Client: The target is a transcription regulator PadR N-terminal domain-containing protein: MDKSQMMKGILEGCILKIIDKSETYGYEIVEQLQRYGFADVKEGTLYPLLLRLEKKGLIAATFKPSPLGPKRKYYNLTEPGKEYVAGFYEVWNEVKQTVEEIFSEEAER

The starting antibody Fv, numbered sequentially along each chain, is: VH: QVQLVQSGAEVKKPGASVKVSCKASGYNFKQHVMHWVRQAPGQGLEWVGWIIPTVDFTFYAQKFRGRVTMTRDTSISTAYMELSRLRSDDTAVYYCARLPAPGEDSDDWEAPWGRGTLVTVSS VL: QAVLTQPPSVSGAPGQRVTISCTGSSSNIGGGEPVHWYQQLPGTAPKLLIYENNKRPSGVPDRFSGSKSGTSASLAITGLQAEDEADYYCQSKDARRSIKVFGGGTQLTVL

Backbone model:
Amino acid sequence: MDKSQMMKGILEGCILKIIDKSETYGYEIVEQLQRYGFADVKEGTLYPLLLRLEKKGLIAATFKPSPLGPKRKYYNLTEPGKEYVAGFYEVWNEVKQTVEEIFSEEAER
Amino acid sequence: QVQLVQSGAEVKKPGASVKVSCKASGYNFKQHVMHWVRQAPGQGLEWVGWIIPTVDFTFYAQKFRGRVTMTRDTSISTAYMELSRLRSDDTAVYYCARLPAPGEDSDDWEAPWGRGTLVTVSS
Amino acid sequence: QAVLTQPPSVSGAPGQRVTISCTGSSSNIGGGEPVHWYQQLPGTAPKLLIYENNKRPSGVPDRFSGSKSGTSASLAITGLQAEDEADYYCQSKDARRSIKVFGGGTQLTVL
């Protein structure tokens, strides 16, 4: 498994959590992801992901005046999006625990 | 106007399976999470799990994992819950419901419940 | 195993005020998770009464109110009426997991 395949599911969950913390827009999401160490994420790679999340009904958009200029597309989580984030985090913790147990002498717990 | 119509009561033997249906009307089925909650006779409410209709993502309470399967058919706005390897302590009324989501953007939240489906498991 | 603890029963006379407590822990209410309340009349499905700690859905009288503090929540019913005789459930969420948790329920008797 290459890193790119694993990152697909993880990145979408992270994007959703960033939106969960506050209503936001694409440029700000890119900045936050880069600060968290997703250095290869750019607007050109992010916007297709946001479109997919919107089509899945996990985020919704509104157009609002932006502090940085003309109206911008702001995103917020839908009801399914909020439950998806919570479910994603629990699955992630189960995966994390399972991997650590397999790599540990104490995995039999 | 908003309605959840569930399938009728079931009587099953231990070891069998049951599949309960829940048809939604009066709202956009694809835009909301569907929850399943059960209530054993004389007991309180117990959350079973949820399904997100648009992504076919399900999440179950730990005690039901491996025995419960939640599905849906978006073309008829219907959710399903199947419970297998039934035991006598699975005897309960099973409800489908919408439950409040955290940070809801509406001040007038509507959380419909179905009337419930009694599943009786007797040996 | 009461994840959320409610008194099994409460009672009051018509016109009085009653409160129903819902006590959780740092794993749910104390971790910042909201509390919701349901009314279940005899022989019927539960109905949402209060959501997000203190919000009322349309059609719920303002004599029903909710509050949350620390690891606990409270449902208050003022001007008690005979029709309020029902079972009441609180509901929250585990702070770190996607599971929903219900209280054990409280039977309200109107004297």
């Amino acid at each position: 498994m290459d890193k790119s395949q694993m990152m697909k599911g993880i990145l979408e969950g992270c994007i959703l959590k960033i939106i969960d913390k506050s209503e936001t827009y694409g440029y700000e999401i890119v900045e936050q992801l880069q600060r968290y160490g997703f250095a290869d994420v750019k607007e050109g790679t992010l916007y297709p992901l946001l479109l997919r999340l919107e089509k899945k009904g996990l985020i919704a958009a509104t157009f609002k005046p932006s502090p940085l200029g003309p109206k911008r597309k702001y995103y917020n989580l839908t009801e399914p999006g909020k439950e998806y984030v919570a479910g994603f985090y629990e699955v992630w913790n189960e995966v994390k625990q399972t991997v650590e147990e397999i790599f540990s002498e104490e995995a039999e717990r | 106007q908003v309605q959840l119509v569930q399938s009728g009561a079931e009587v099953k033997k231990p070891g069998a399976s049951v599949k309960v249906s829940c048809k939604a009307s009066g709202y956009n089925f694809k835009q909301h999470v569907m929850h399943w909650v059960r209530q054993a006779p004389g007991q309180g409410l117990e959350w079973v799990g949820w399904i997100i209709p648009t992504v076919d993502f399900t999440f179950y309470a730990q005690k039901f994992r491996g025995r419960v399967t939640m599905t849906r058919d978006t073309s008829i706005s219907t959710a399903y819950m199947e419970l297998s390897r039934l035991r006598s302590d699975d005897t309960a009324v099973y409800y489908c419901a919408r439950l409040p989501a955290p940070g809801e953007d509406s001040d007038d939240w509507e959380a419909p419940w179905g009337r419930g489906t009694l599943v009786t498991v007797s040996s | 195993q009461a994840v959320l603890t409610q008194p099994p029963s409460v009672s009051g006379a018509p016109g009085q005020r009653v409160t129903i407590s819902c006590t959780g822990s740092s794993s749910n209410i104390g971790g910042g998770e909201p509390v919701h309340w349901y009314q279940q009349l005899p022989g019927t499905a539960p109905k949402l009464l209060i959501y997000e700690n203190n919000k009322r859905p349309s059609g719920v009288p303002d004599r029903f109110s909710g509050s949350k503090s620390g690891t606990s929540a409270s449902l208050a019913i003022t001007g008690l009426q005979a029709e309020d005789e029902a079972d009441y459930y609180c509901q929250s969420k585990d702070a770190r997991r996607s599971i929903k948790v219900f209280g054990g329920g409280t039977q309200l008797t109107v004297l």

Consultant: Every structure and outcome here is a computed prediction, with no laboratory measurement behind it.

Client: What does arginine in place of light-chain Ser98 do?

Consultant: It is predicted to be strongly deleterious. This CDR-L3 serine rests against target Ala86, with a backbone hydrogen bond to target Glu90. Arginine leaves no reliable binding arrangement, perhaps because it is too long for the space.

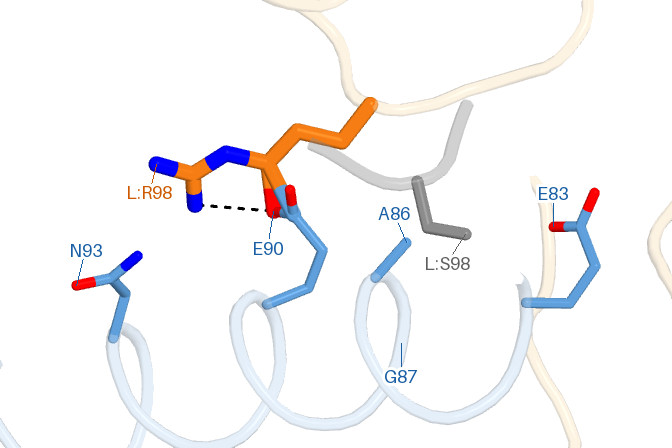
Arginine (orange) in place of light-chain Ser98 (gray), with target residues including Ala86 and Glu90 in blue. Each close-up shows one of several predicted models, with close polar atoms joined by dashes; the discussion ignores those that don't recur across predictions.

Client: And histidine in place of light-chain Lys100?

Consultant: That is predicted to be beneficial, and becomes the baseline. In CDR-L3, a hydrogen bond replaces lysine's salt bridge to target Glu83, and heavy-chain Trp50 gains a hydrogen bond to the same glutamate. The pairing may satisfy its carboxylate better.

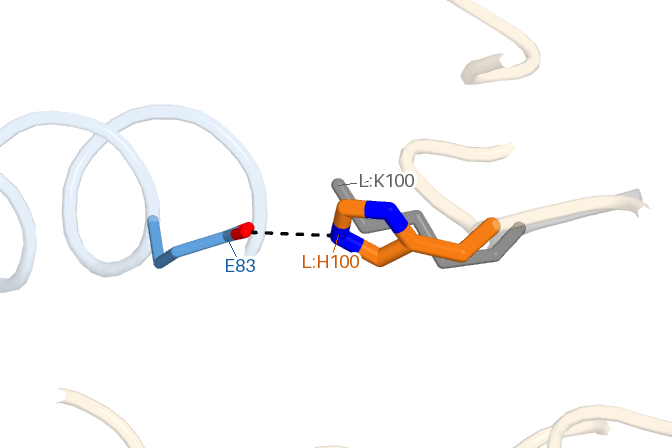
Histidine in place of light-chain Lys100, with target Glu83.

Client: What about serine in place of heavy-chain Gly103?

Consultant: The prediction is neutral, so the baseline stays. Neither residue at this CDR-H3 position keeps steady contact with the target.

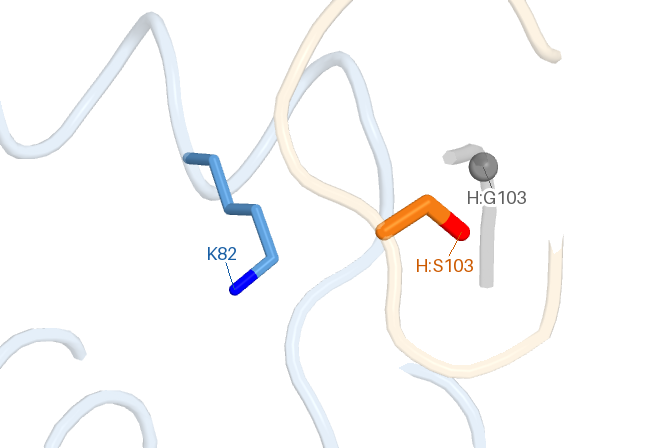
Serine in place of heavy-chain Gly103, with target Lys82 and the old binder overlaid on the new pose.

Client: Tyrosine in place of heavy-chain His32?

Consultant: A strongly deleterious effect is predicted. The CDR-H1 histidine hydrogen-bonds to target Glu79, whereas the tyrosine design cannot be placed with confidence. The longer side chain may not fit that bond's geometry.

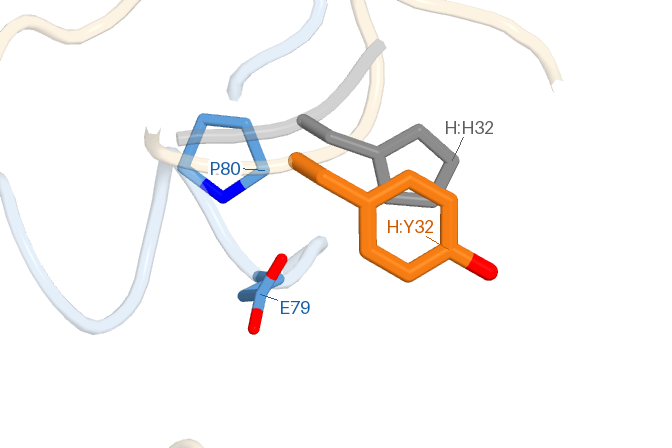
Tyrosine in place of heavy-chain His32, with target Glu79 and Pro80.

Client: How does proline in place of light-chain Ser98 fare?

Consultant: It is predicted to be beneficial and is carried forward. Serine lies against target Ala86; proline also reaches target Gly87, which heavy-chain Phe59 stops touching. A compact, rigid ring plausibly suits the shallow helix surface formed by these small residues.

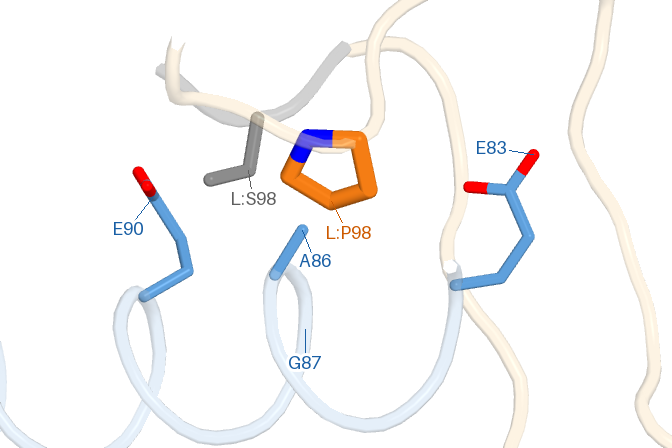
Proline in place of light-chain Ser98, with target Ala86, Gly87 and Glu90.

Client: Suppose a design has histidine in place of heavy-chain Val33 and asparagine in place of light-chain His100?

Consultant: Together they are predicted to be strongly deleterious. In the baseline, the CDR-H1 valine nestles against target Glu79, Pro80 and Glu83, with a backbone hydrogen bond to Glu79, while light-chain His100 bonds to target Glu83. The antibody now sits differently, with the new histidine against target Glu28 and Glu31 and the asparagine lacking a steady partner. Neither substitution can be blamed alone.

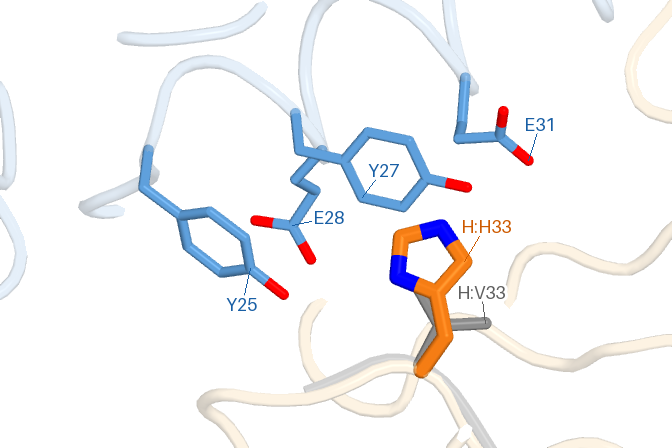
Histidine in place of heavy-chain Val33, with target Glu28 and Glu31 and the old binder overlaid on the new pose.

Client: And just aspartate in place of heavy-chain Val33?

Consultant: That too is predicted to be strongly deleterious, and no dependable pose emerges. Aspartate would bring negative charge to where valine meets target Glu79 and Glu83, so repulsion is a likely cause.

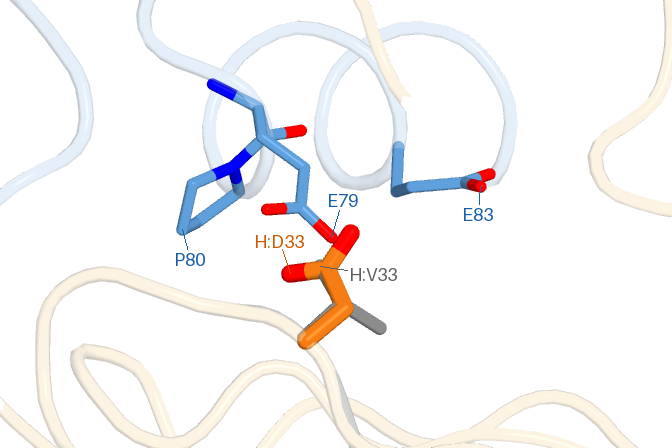
Aspartate in place of heavy-chain Val33, overlaid on the earlier pose, with target Glu79, Pro80 and Glu83.

Client: What happens with serine in place of heavy-chain Phe57?

Consultant: The predicted effect is strongly deleterious. This CDR-H2 ring covers target Tyr84, Gly87, Phe88 and Val91, a largely hydrophobic patch. With serine, the pose shifts and the new residue hydrogen-bonds to target Arg35. Serine is probably too small and polar to hold the patch.

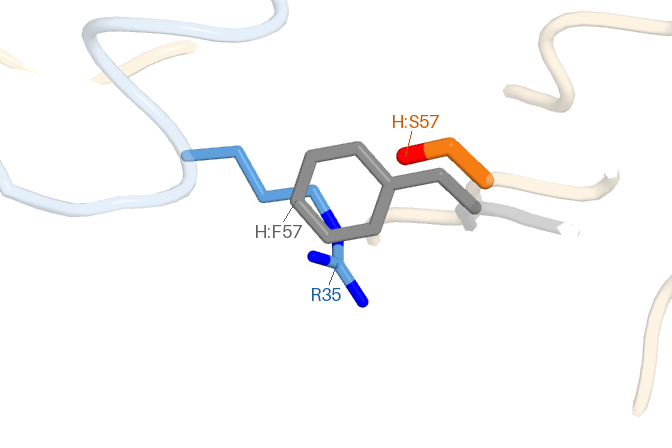
Serine in place of heavy-chain Phe57, with target Arg35 and the old binder overlaid on the new pose.

Client: How about histidine in place of heavy-chain Val55, with asparagine in place of light-chain Arg97?

Consultant: This pair is predicted to be strongly deleterious. The CDR-H2 valine contacts target Lys56 and Tyr84, and the CDR-L3 arginine forms a salt bridge with target Glu90. In the different pose that results, histidine only grazes target Lys21, Ser22 and Gln32, and asparagine brushes target Gln34. Losing the nonpolar contact, the charge pair or both could be responsible.

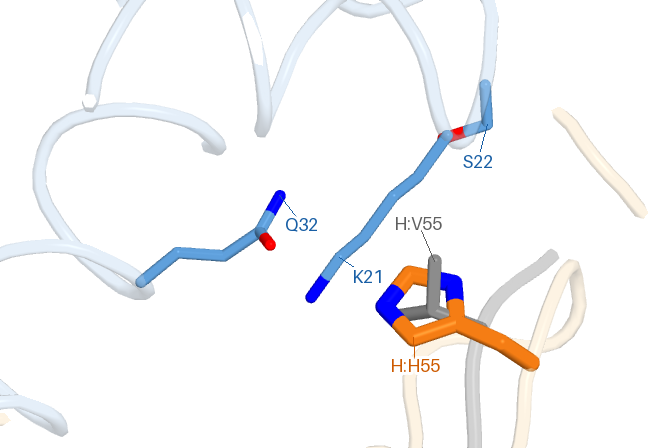
Histidine in place of heavy-chain Val55, with target Lys21, Ser22 and Gln32 and the old binder overlaid on the new pose.

Client: Tyrosine in place of heavy-chain Trp50?

Consultant: It is predicted to be deleterious. Both rings at this CDR-H2 position lean on target Glu83, but tyrosine hydrogen-bonds to its backbone instead of its side chain. Heavy-chain Val33 also loses target Pro80, although heavy-chain Val55 gains target Leu58. The bond to the carboxylate may be the more valuable one.

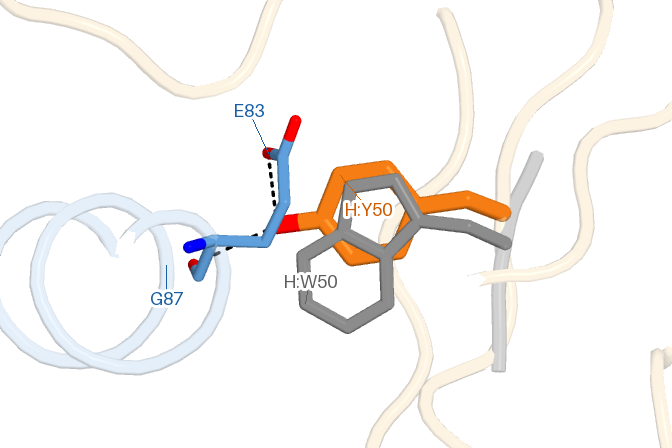
Tyrosine in place of heavy-chain Trp50, with target Glu83 and Gly87.

Client: What of leucine in place of heavy-chain Phe57?

Consultant: Leucine is predicted to be deleterious. It keeps target Tyr84 but gives up target Gly87, Phe88 and Val91. Taken with the serine design, this suggests that hydrophobic character helps, but that spanning the patch takes a broad ring.

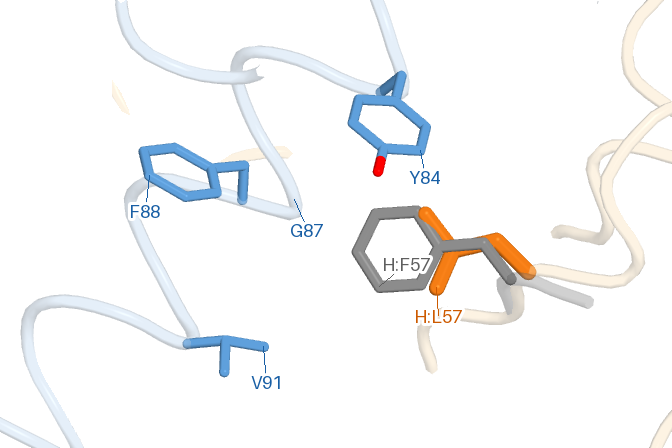
Leucine in place of heavy-chain Phe57, with target Tyr84, Gly87, Phe88 and Val91.

Client: And arginine in place of light-chain His100?

Consultant: That is predicted to be neutral, so histidine stays. The hydrogen bond to target Glu83 becomes a salt bridge. Close packing against target Glu79 passes from heavy-chain Val33 to heavy-chain His32, and heavy-chain Phe59 regains target Gly87. Lysine also forms the bridge yet trails histidine, so charge alone does not explain the ranking.

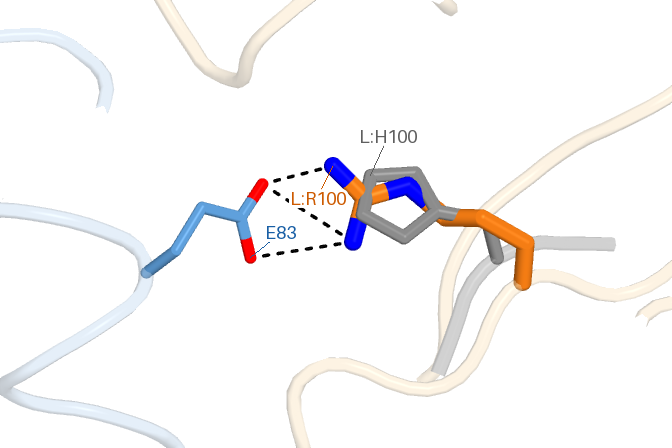
Arginine in place of light-chain His100, with target Glu83.

Client: Arginine in place of heavy-chain Gln31?

Consultant: A neutral result is predicted, leaving the baseline unchanged. Either CDR-H1 residue only skims target Glu79 and Pro80, probably too loosely for the added charge to matter.

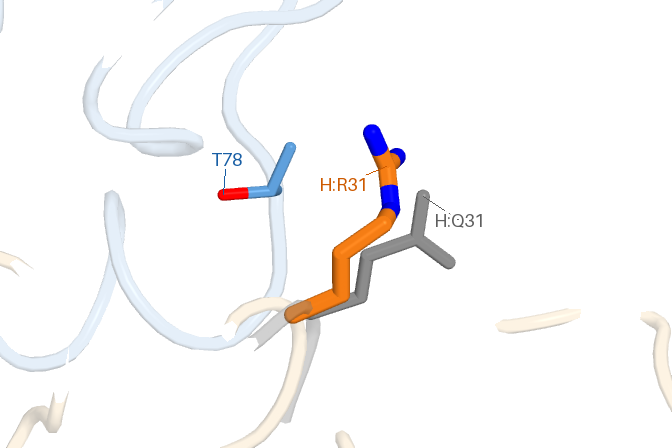
Arginine in place of heavy-chain Gln31, with target Thr78.

Client: What about serine in place of both heavy-chain Thr54 and heavy-chain Gly103?

Consultant: The combination is predicted to be beneficial and becomes the baseline. In CDR-H2, Ser54 keeps threonine's hydrogen bond to the backbone of target Lys56 but no longer presses against that residue. Heavy-chain Ser103 has no steady target contact. Its neutral result on an earlier baseline hints at position 54, but no design isolates that substitution, and the contacts do not explain the gain.

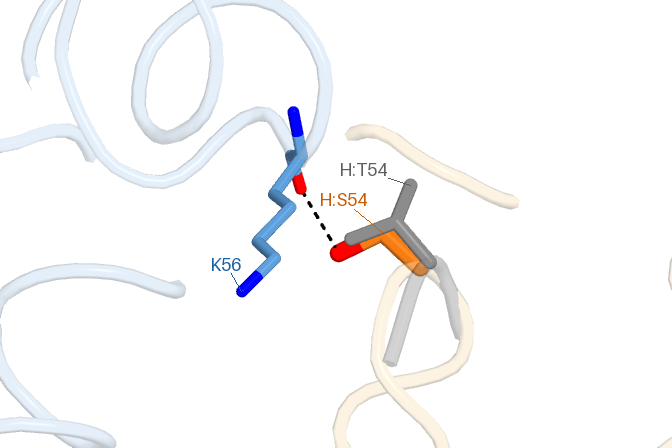
Serine in place of heavy-chain Thr54, with target Lys56.

Client: And arginine in place of light-chain Lys93, with serine in place of light-chain Pro98?

Consultant: These CDR-L3 substitutions are predicted to be strongly deleterious together. Position 93 trades a glancing contact with target Glu83 for one with target Ala86. Proline covers target Ala86, Gly87 and Glu90, while serine keeps only Ala86, hydrogen-bonding to its backbone.

Elsewhere, heavy-chain Phe57 loses target Phe88 and Val91, and light-chain Arg97 no longer lies against target Glu90. Those losses seem to outweigh a regained backbone hydrogen bond between heavy-chain Val33 and target Glu79, and renewed contact between heavy-chain Phe59 and target Gly87. Each substitution's share is unknown.

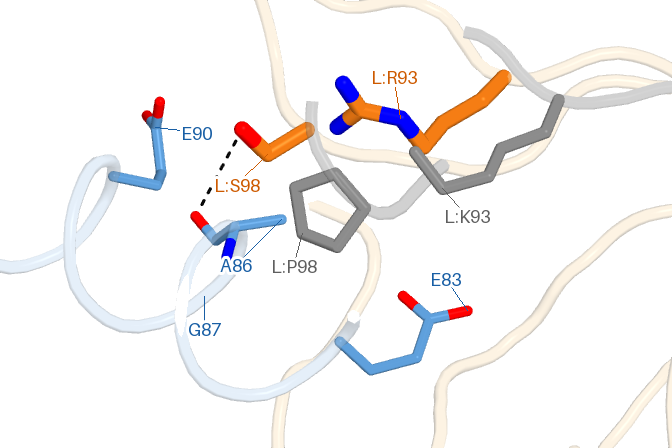
Arginine in place of light-chain Lys93 and serine in place of light-chain Pro98, with target Glu83, Ala86, Gly87 and Glu90.

Client: Which design ranks best overall?

Consultant: The one with light-chain Pro98 and His100 and heavy-chain Ser54 and Ser103. It is predicted to be far better than the start, with a confidently modelled interface: VH: QVQLVQSGAEVKKPGASVKVSCKASGYNFKQHVMHWVRQAPGQGLEWVGWIIPSVDFTFYAQKFRGRVTMTRDTSISTAYMELSRLRSDDTAVYYCARLPAPSEDSDDWEAPWGRGTLVTVSS VL: QAVLTQPPSVSGAPGQRVTISCTGSSSNIGGGEPVHWYQQLPGTAPKLLIYENNKRPSGVPDRFSGSKSGTSASLAITGLQAEDEADYYCQSKDARRPIHVFGGGTQLTVL

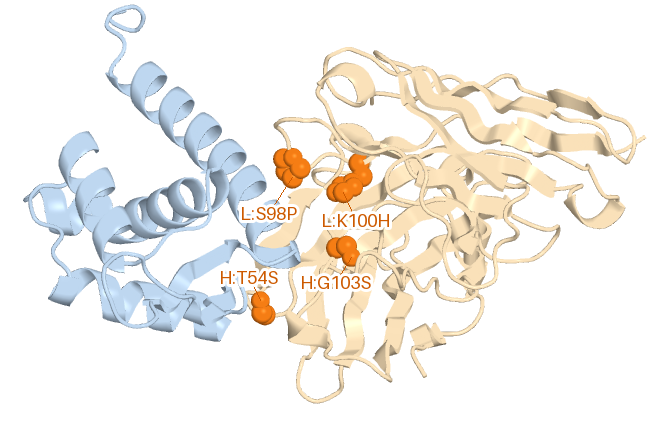
The whole final complex, with the target pale blue, the binder pale orange and side chains that differ from the start as orange spheres.

Client: So what does this target want from a binder?

Consultant: The predictions favor polar partners for its helical glutamates: heavy-chain His32 for target Glu79, heavy-chain Trp50 and histidine or arginine at light-chain position 100 for target Glu83, and light-chain Arg97 for target Glu90, though that arginine is never varied alone.

They also favor close nonpolar fit: valine at heavy-chain position 33 beside target Pro80, a broad aromatic ring at heavy-chain position 57 across target Tyr84, Phe88 and Val91, and compact proline at light-chain position 98 over target Ala86 and Gly87. At target Lys56, the best design pairs a small hydrogen-bonding residue, heavy-chain Ser54, with nonpolar heavy-chain Val55.

They argue against negative charge at heavy-chain position 33, smaller side chains at heavy-chain position 57, tyrosine at heavy-chain position 32 or 50, and arginine at light-chain position 98. Even on this acidic surface, added positive charge is no guarantee of a better prediction.